A tyrosine on an exposed β-strand lay at the heart of the binding site on the target, large ribosomal subunit protein uL18 from Geobacter metallireducens. All structures and changes in binding described here were computed from modelled interfaces, not measured.

Target sequence: MSPLAQKKVAHLKRKTRVRKKIRGTTDRPRLNVYKSARHIYAQIIDDVTGVTLVSASTVQDESDALKYTGNVEAAKCVGAMVAKKALEKNITSVVFDRNGFLYHGRVKALADSARENGLSF

Starting minibinder, 69 residues: SARERILEVGRRLADRAEAEGLDDEEAMELIERAADREVRRMRREFGPSVTKEQLRAAFFQYWDRRRRQ

A model of the two together, with the target as the first chain:
């Protein structure tokens, strides 16, 4: 079994065994995070309607072949972007969902930056 | 409309990822590989307003829903 397959199994077990289902509402939508080795995505989702209200990622549109980061600074940028987009839509309070990831490194940097940029959670 | 097509394409990609049994990281890789091709295709029909970010958001909207069921 490859090291990557072992990491995937461990992540899935943490997600299944200990996670309570975090649910957002229209008044406090859910800030959700996905990450990979190269990228981090953040979305704010209204769990009542199932609709994504805002999103941001480390990958910018088509001209971004020159900018790729899988590091903490990029995660801070994503947190700032998602927070600013949320404020533009009058979204100030969210429920944070780590999506089974540990709260450190890029996930923590994203969350701290989002708070610094006006989101409450 | 462009919005409807973006949502349809995102849903189909999420359905494929689920059918293949992908985890979150593999699903991210799938959408990262597919986004450029699918957006170029949609732009030929709907113009430059279609973006990769819109398609990724649609994909993760459906992927998140499936992972929580």
């Amino acid at each position: 079994m490859s090291p990557l397959a072992q990491k995937k199994v461990a992540h899935l077990k943490r997600k299944t065994r200990v996670r309570k289902k975090i649910r957002g509402t229209t008044d406090r939508p859910r800030l959700n995070v996905y990450k990979s080795a190269r990228h981090i995505y953040a979305q704010i989702i209204d769990d009542v309607t199932g609709v994504t209200l805002v999103s941001a990622s480390t990958v910018q549109d088509e001209s971004d072949a020159l900018k790729y980061t899988g590091n903490v600074e990029a995660a801070k940028c994503v947190g700032a972007m998602v927070a600013k987009k949320a404020l533009e839509k009058n979204i100030t309070s969210v429920v944070f969902d780590r999506n089974g990831f540990l709260y450190h490194g890029r996930v923590k940097a994203l969350a701290d930056s989002a708070r610094e940029n006006g989101l409450s959670f | 409309s462009a919005r409807e097509r973006i949502l349809e394409v995102g849903r189909r990609l999420a359905d494929r990822a689920e059918a293949e049994g992908l985890d979150d990281e593999e699903a991210m890789e799938l959408i990262e590989r597919a986004a450029d091709r699918e957006v170029r295709r949609m732009r030929r029909e709907f113009g430059p307003s279609v973006t990769k970010e819109q398609l990724r958001a649609a994909f993760f909207q459906y992927w998140d829903r499936r992972r929580r069921q």

That tyrosine, target Y34, and nearby target Y41 faced the binder's second and third helices. Each round of replacements was made on the best design so far and compared with it.

## Design 1: D24N

D24N, in binder helix 2, slightly improved predicted binding. The aspartate had touched target Y34, formed a salt bridge with K15 and hydrogen-bonded to N99. Asparagine gave up both polar links and lay against target Y34 and F101, suggesting that this aromatic patch preferred an uncharged neighbour. The replacement was kept.

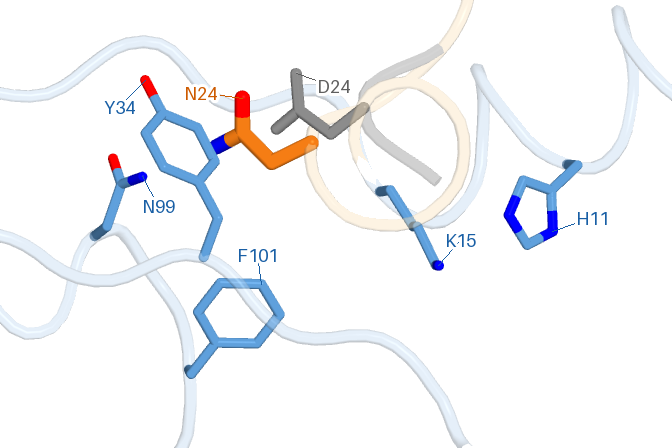
Binder D24N, with the old side chain gray, the new one orange, and target H11, K15, Y34, N99 and F101 blue. Only one of the repeated predictions is pictured each time, with dashes for its possible hydrogen bonds; a bond that most other predictions lack is treated as absent in the text.

## Design 2: E20D, W63I, D64F

With E20D in helix 1 and W63I and D64F in helix 3, the binder was predicted to bind far worse, and the set was dropped. Binder W63 had rested on target Y34, while D64 had hydrogen-bonded to that tyrosine and paired with target R30. Removing those interactions may have been costly, but the new complex could not be modelled reliably, and no single replacement could be blamed.

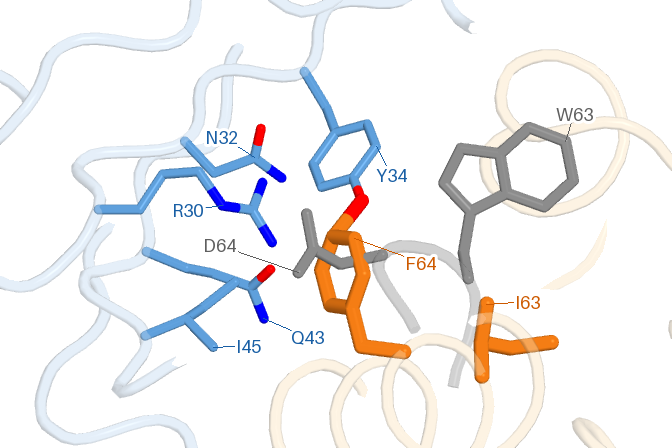
Binder D64F and W63I with target R30, N32, Y34, Q43 and I45.

## Design 3: E20Q

E20Q left predicted binding essentially unchanged and was not retained. The glutamate had only grazed target K8, and glutamine found no lasting partner, as might be expected at the margin of an interface.

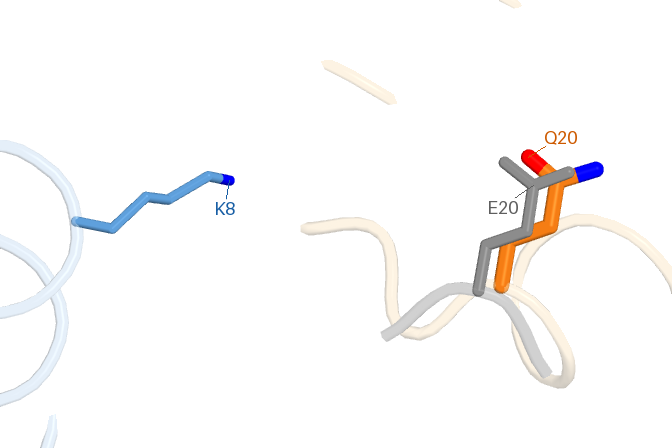
Binder E20Q with target K8.

## Design 4: K52A, R56F, A57P

Together, K52A, R56F and A57P in helix 3 were predicted to boost binding. Phenylalanine lost the arginine's hydrogen bond to the backbone of target V59 but still lay against Y41 and V59, a surface suited to an aromatic ring. Proline settled against target T52, and alanine bonded through its backbone to target D61. Their contributions could not be separated, and all three were carried forward.

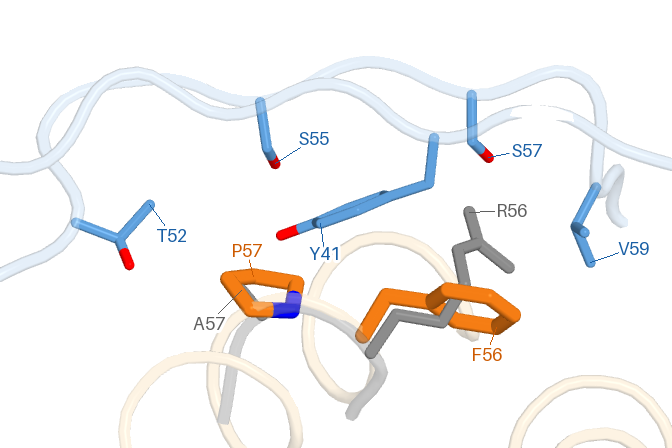
Binder R56F and A57P with target Y41, T52, S55, S57 and V59.

## Design 5: F56L

Predicted binding was weaker with F56L, so phenylalanine stayed. Leucine still reached target Y41 and V59, but the binder shifted, and its M28 lost contact with target S36 and H39. Hydrophobicity alone seemed insufficient here; a flat ring may have fitted the tyrosine better than a branched chain.

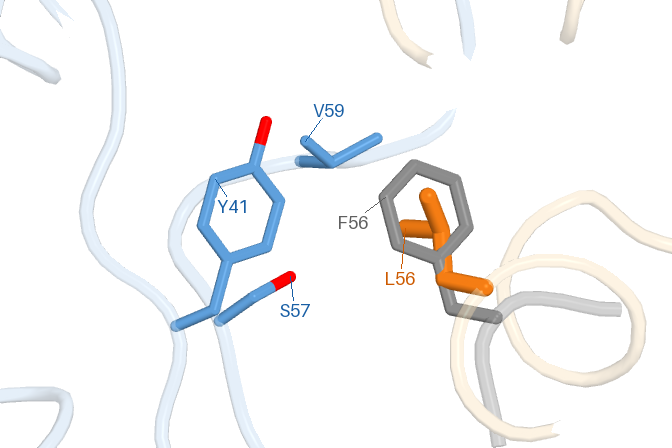
Binder F56L with target Y41, S57 and V59.

## Design 6: E32S

E32S, in helix 2, was predicted to be neutral and was set aside. The glutamate had hydrogen-bonded to target S36 and leaned on H39, whereas the shorter serine only brushed target H39 and V59. Either those contacts added little, or a new salt bridge between binder D23 and target K15 offset their loss.

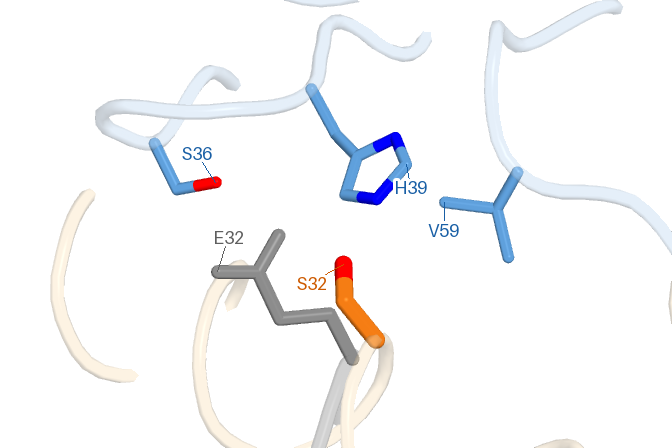
Binder E32S with target S36, H39 and V59.

## Design 7: F56H, F60I

The design carrying F56H and F60I, both in helix 3, was predicted to bind better and became the best design so far. Histidine preserved the ring contacts with target Y41 and V59 and added a hydrogen bond to Y41. Isoleucine, like the phenylalanine before it, met target Y34 and Y41, and it also reached Q43. This comparison alone could not show which replacement mattered.

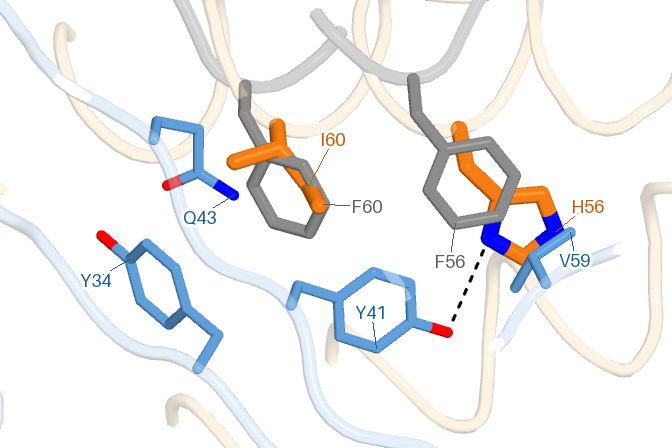
Binder F60I and F56H with target Y34, Y41, Q43 and V59.

## Design 8: I60L

I60L made no appreciable difference to predicted binding, and isoleucine remained. Leucine touched the same target residues, Y34, Y41 and Q43, so the site appeared to accept either branching pattern in an aliphatic side chain of this size.

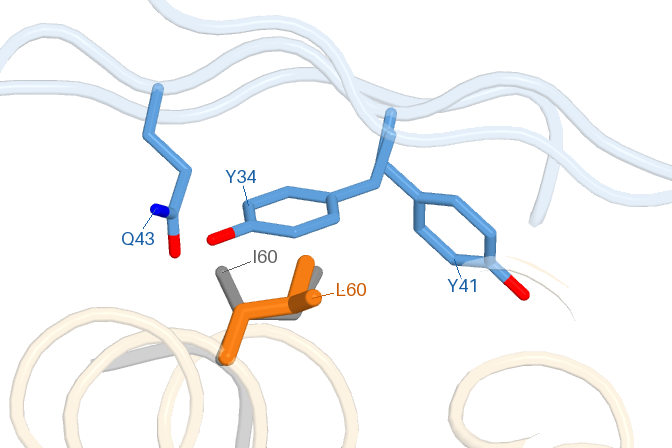
Binder I60L with target Y34, Y41 and Q43.

## Design 9: A52H, H56F, I60L

Combining A52H, H56F and I60L reduced predicted binding, and none was kept. Binder H52 gained contacts with target V59 and D61, including hydrogen bonds to D61, while L60 retained the isoleucine's partners. Binder F56 could not hydrogen-bond to target Y41. That loss, the added bulk at position 52 or the combination might have been responsible.

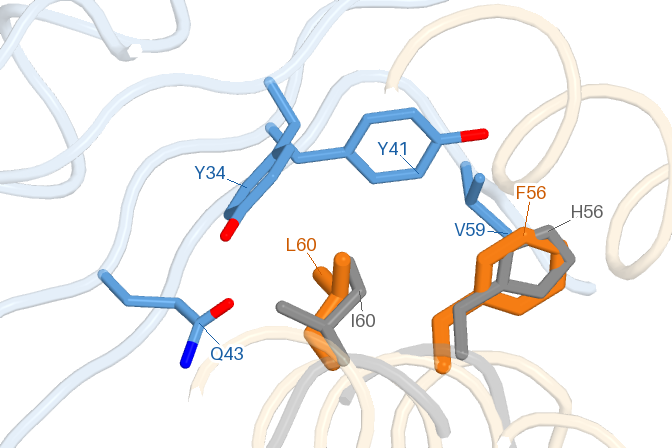
Binder I60L and H56F with target Y34, Y41, Q43 and V59.

## Design 10: A34E

Predicted binding was about the same after A34E in helix 2, which was not adopted. Neither alanine nor glutamate made persistent contact with the target, so the added charge probably had little to act on.

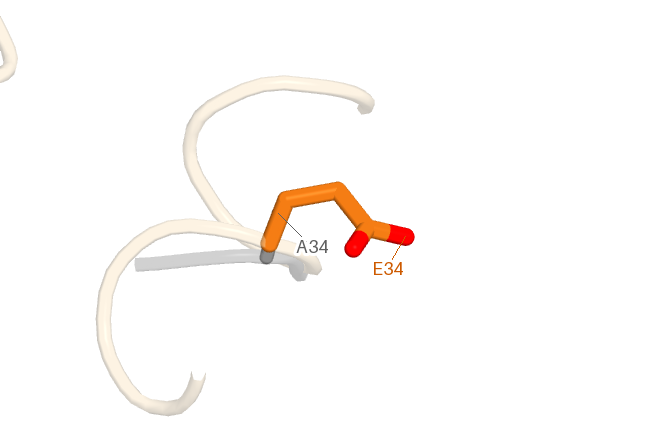
Binder A34E, with no target residue near enough to be drawn.

## Design 11: H56F

On its own, H56F was predicted to be neutral, and histidine was retained. Both rings lay against target Y41 and V59, and the histidine's hydrogen bond appeared dispensable. This pointed to F60I as the source of the gain in design 7. It also cast suspicion on A52H in design 9, although individually neutral replacements could have interacted.

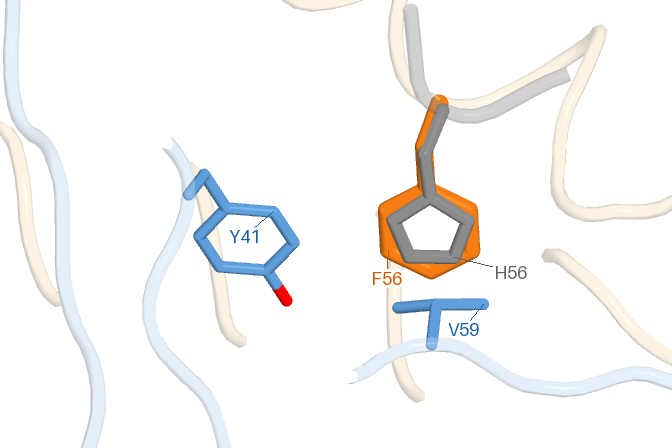
Binder H56F with target Y41 and V59.

## Design 12: A52L, E53K, I60L

The helix 3 replacements A52L, E53K and I60L were together predicted to diminish binding and were discarded. Binder L52, like alanine, only skimmed target V59, and L60 kept the existing contacts. The lysine traded a hydrogen bond to the backbone of target D61 for a salt bridge with target E62, while binder D64 lost its hydrogen bond to target N32. These mixed changes did not clearly explain the result.

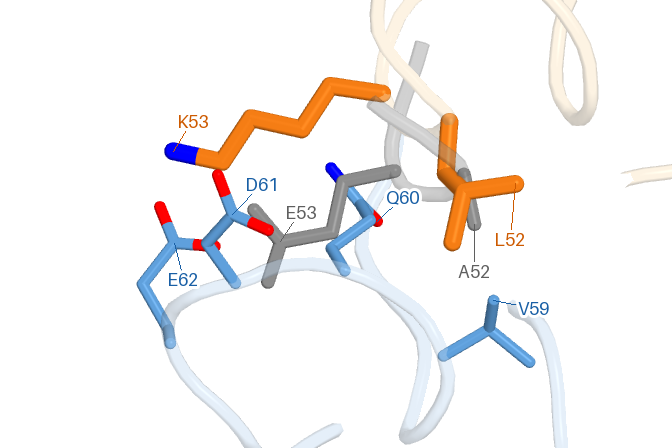
Binder E53K and A52L with target V59, Q60, D61 and E62.

## Design 13: N24L

Predicted binding was stronger with N24L, which was carried forward. Leucine stayed against target Y34 and F101 while giving up a hydrogen bond that asparagine had made to the backbone of target N99. The progression from aspartate through asparagine to leucine suggested that covering these rings with a nonpolar side chain was worth more than the polar links.

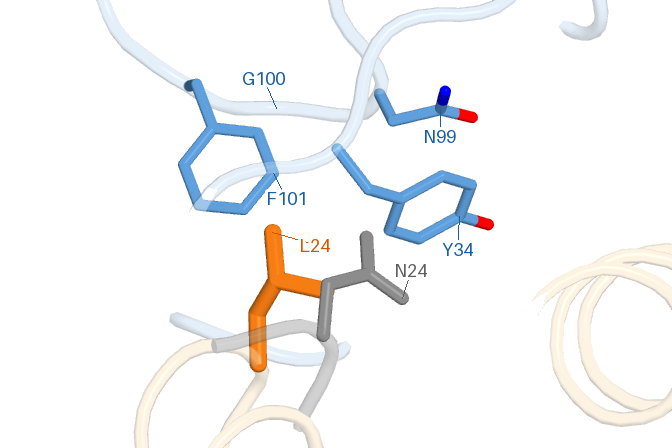
Binder N24L with target Y34, N99, G100 and F101.

## Design 14: I60F

I60F, which restored the starting residue, was predicted to be strongly deleterious and was rejected. Both side chains touched target Y34 and Y41, but binder E32 lost a salt bridge with target R38, and binder T51 and E53 lost contact with target D61 and Q60, respectively. The larger ring may have fitted poorly against the tyrosines and disturbed the surrounding interface, consistent with designs 7 and 8.

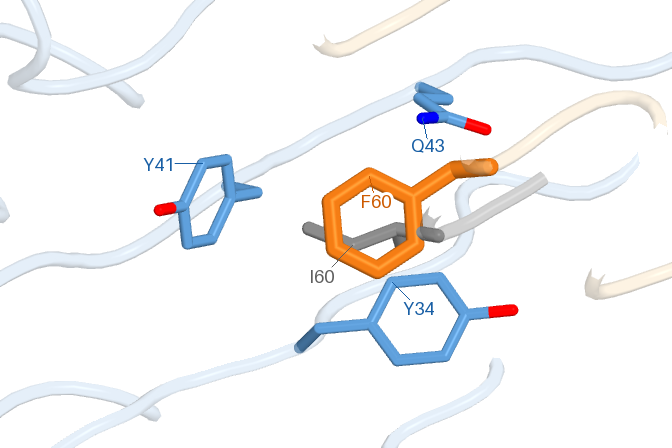
Binder I60F with target Y34, Y41 and Q43.

## Design 15: L30F, A52L, R66L

With L30F in helix 2 and A52L and R66L in helix 3, the design was predicted to bind worse and was not kept. Binder position 30 still had no stable partner, L52 rested on target V59, and L66 scarcely reached target K15. Elsewhere, binder L24 lost contact with target Y34, and binder E32 with target R38. Those losses may have mattered, but they could not be traced to one replacement.

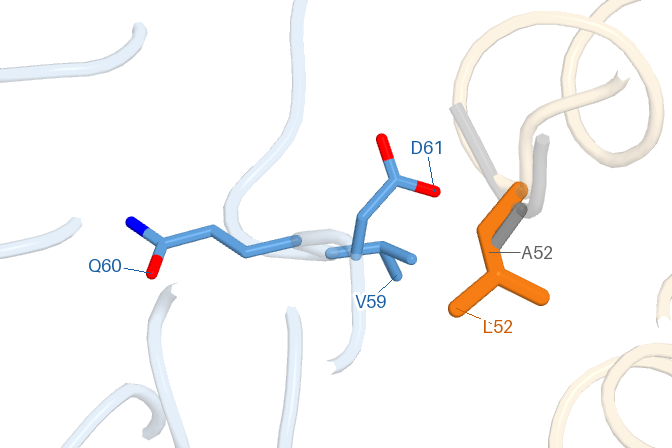
Binder A52L with target V59, Q60 and D61.

## The final design and the target's preferences

Design 13 was the best overall and was predicted to bind far better than the starting binder, with a confidently modelled interface. It carried D24L, K52A, R56H, A57P and F60I.

Final sequence: SARERILEVGRRLADRAEAEGLDLEEAMELIERAADREVRRMRREFGPSVTAEQLHPAFIQYWDRRRRQ

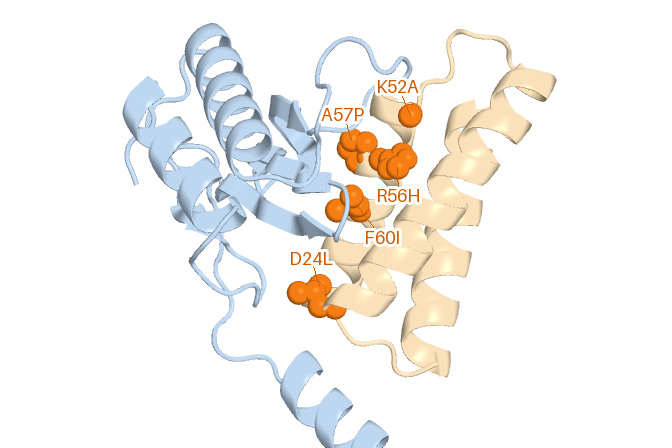
The whole final complex, with the target pale blue, the binder pale orange and the side chains that differ from the start as orange spheres.

The predictions favored a binder that covered target Y34, Y41 and F101 with well-fitted side chains. That meant nonpolar leucine at binder position 24, isoleucine or leucine at 60, and a flat ring, histidine or phenylalanine, at 56. Binder M28, never varied, also lay against both tyrosines. Around this core, binder D64 paired with target R30, binder R68 with target D47 and D97, and binder E32 with target R38, although serine had been tolerated at 32 and the other two were not tested individually.

The predictions argued against phenylalanine at binder position 60 above all, and also against leucine at 56 and aspartate or asparagine at 24. More tentatively, they favored keeping binder W63 and D64 and a small residue at 52: every design that enlarged A52 was predicted to bind worse, though each also carried other replacements.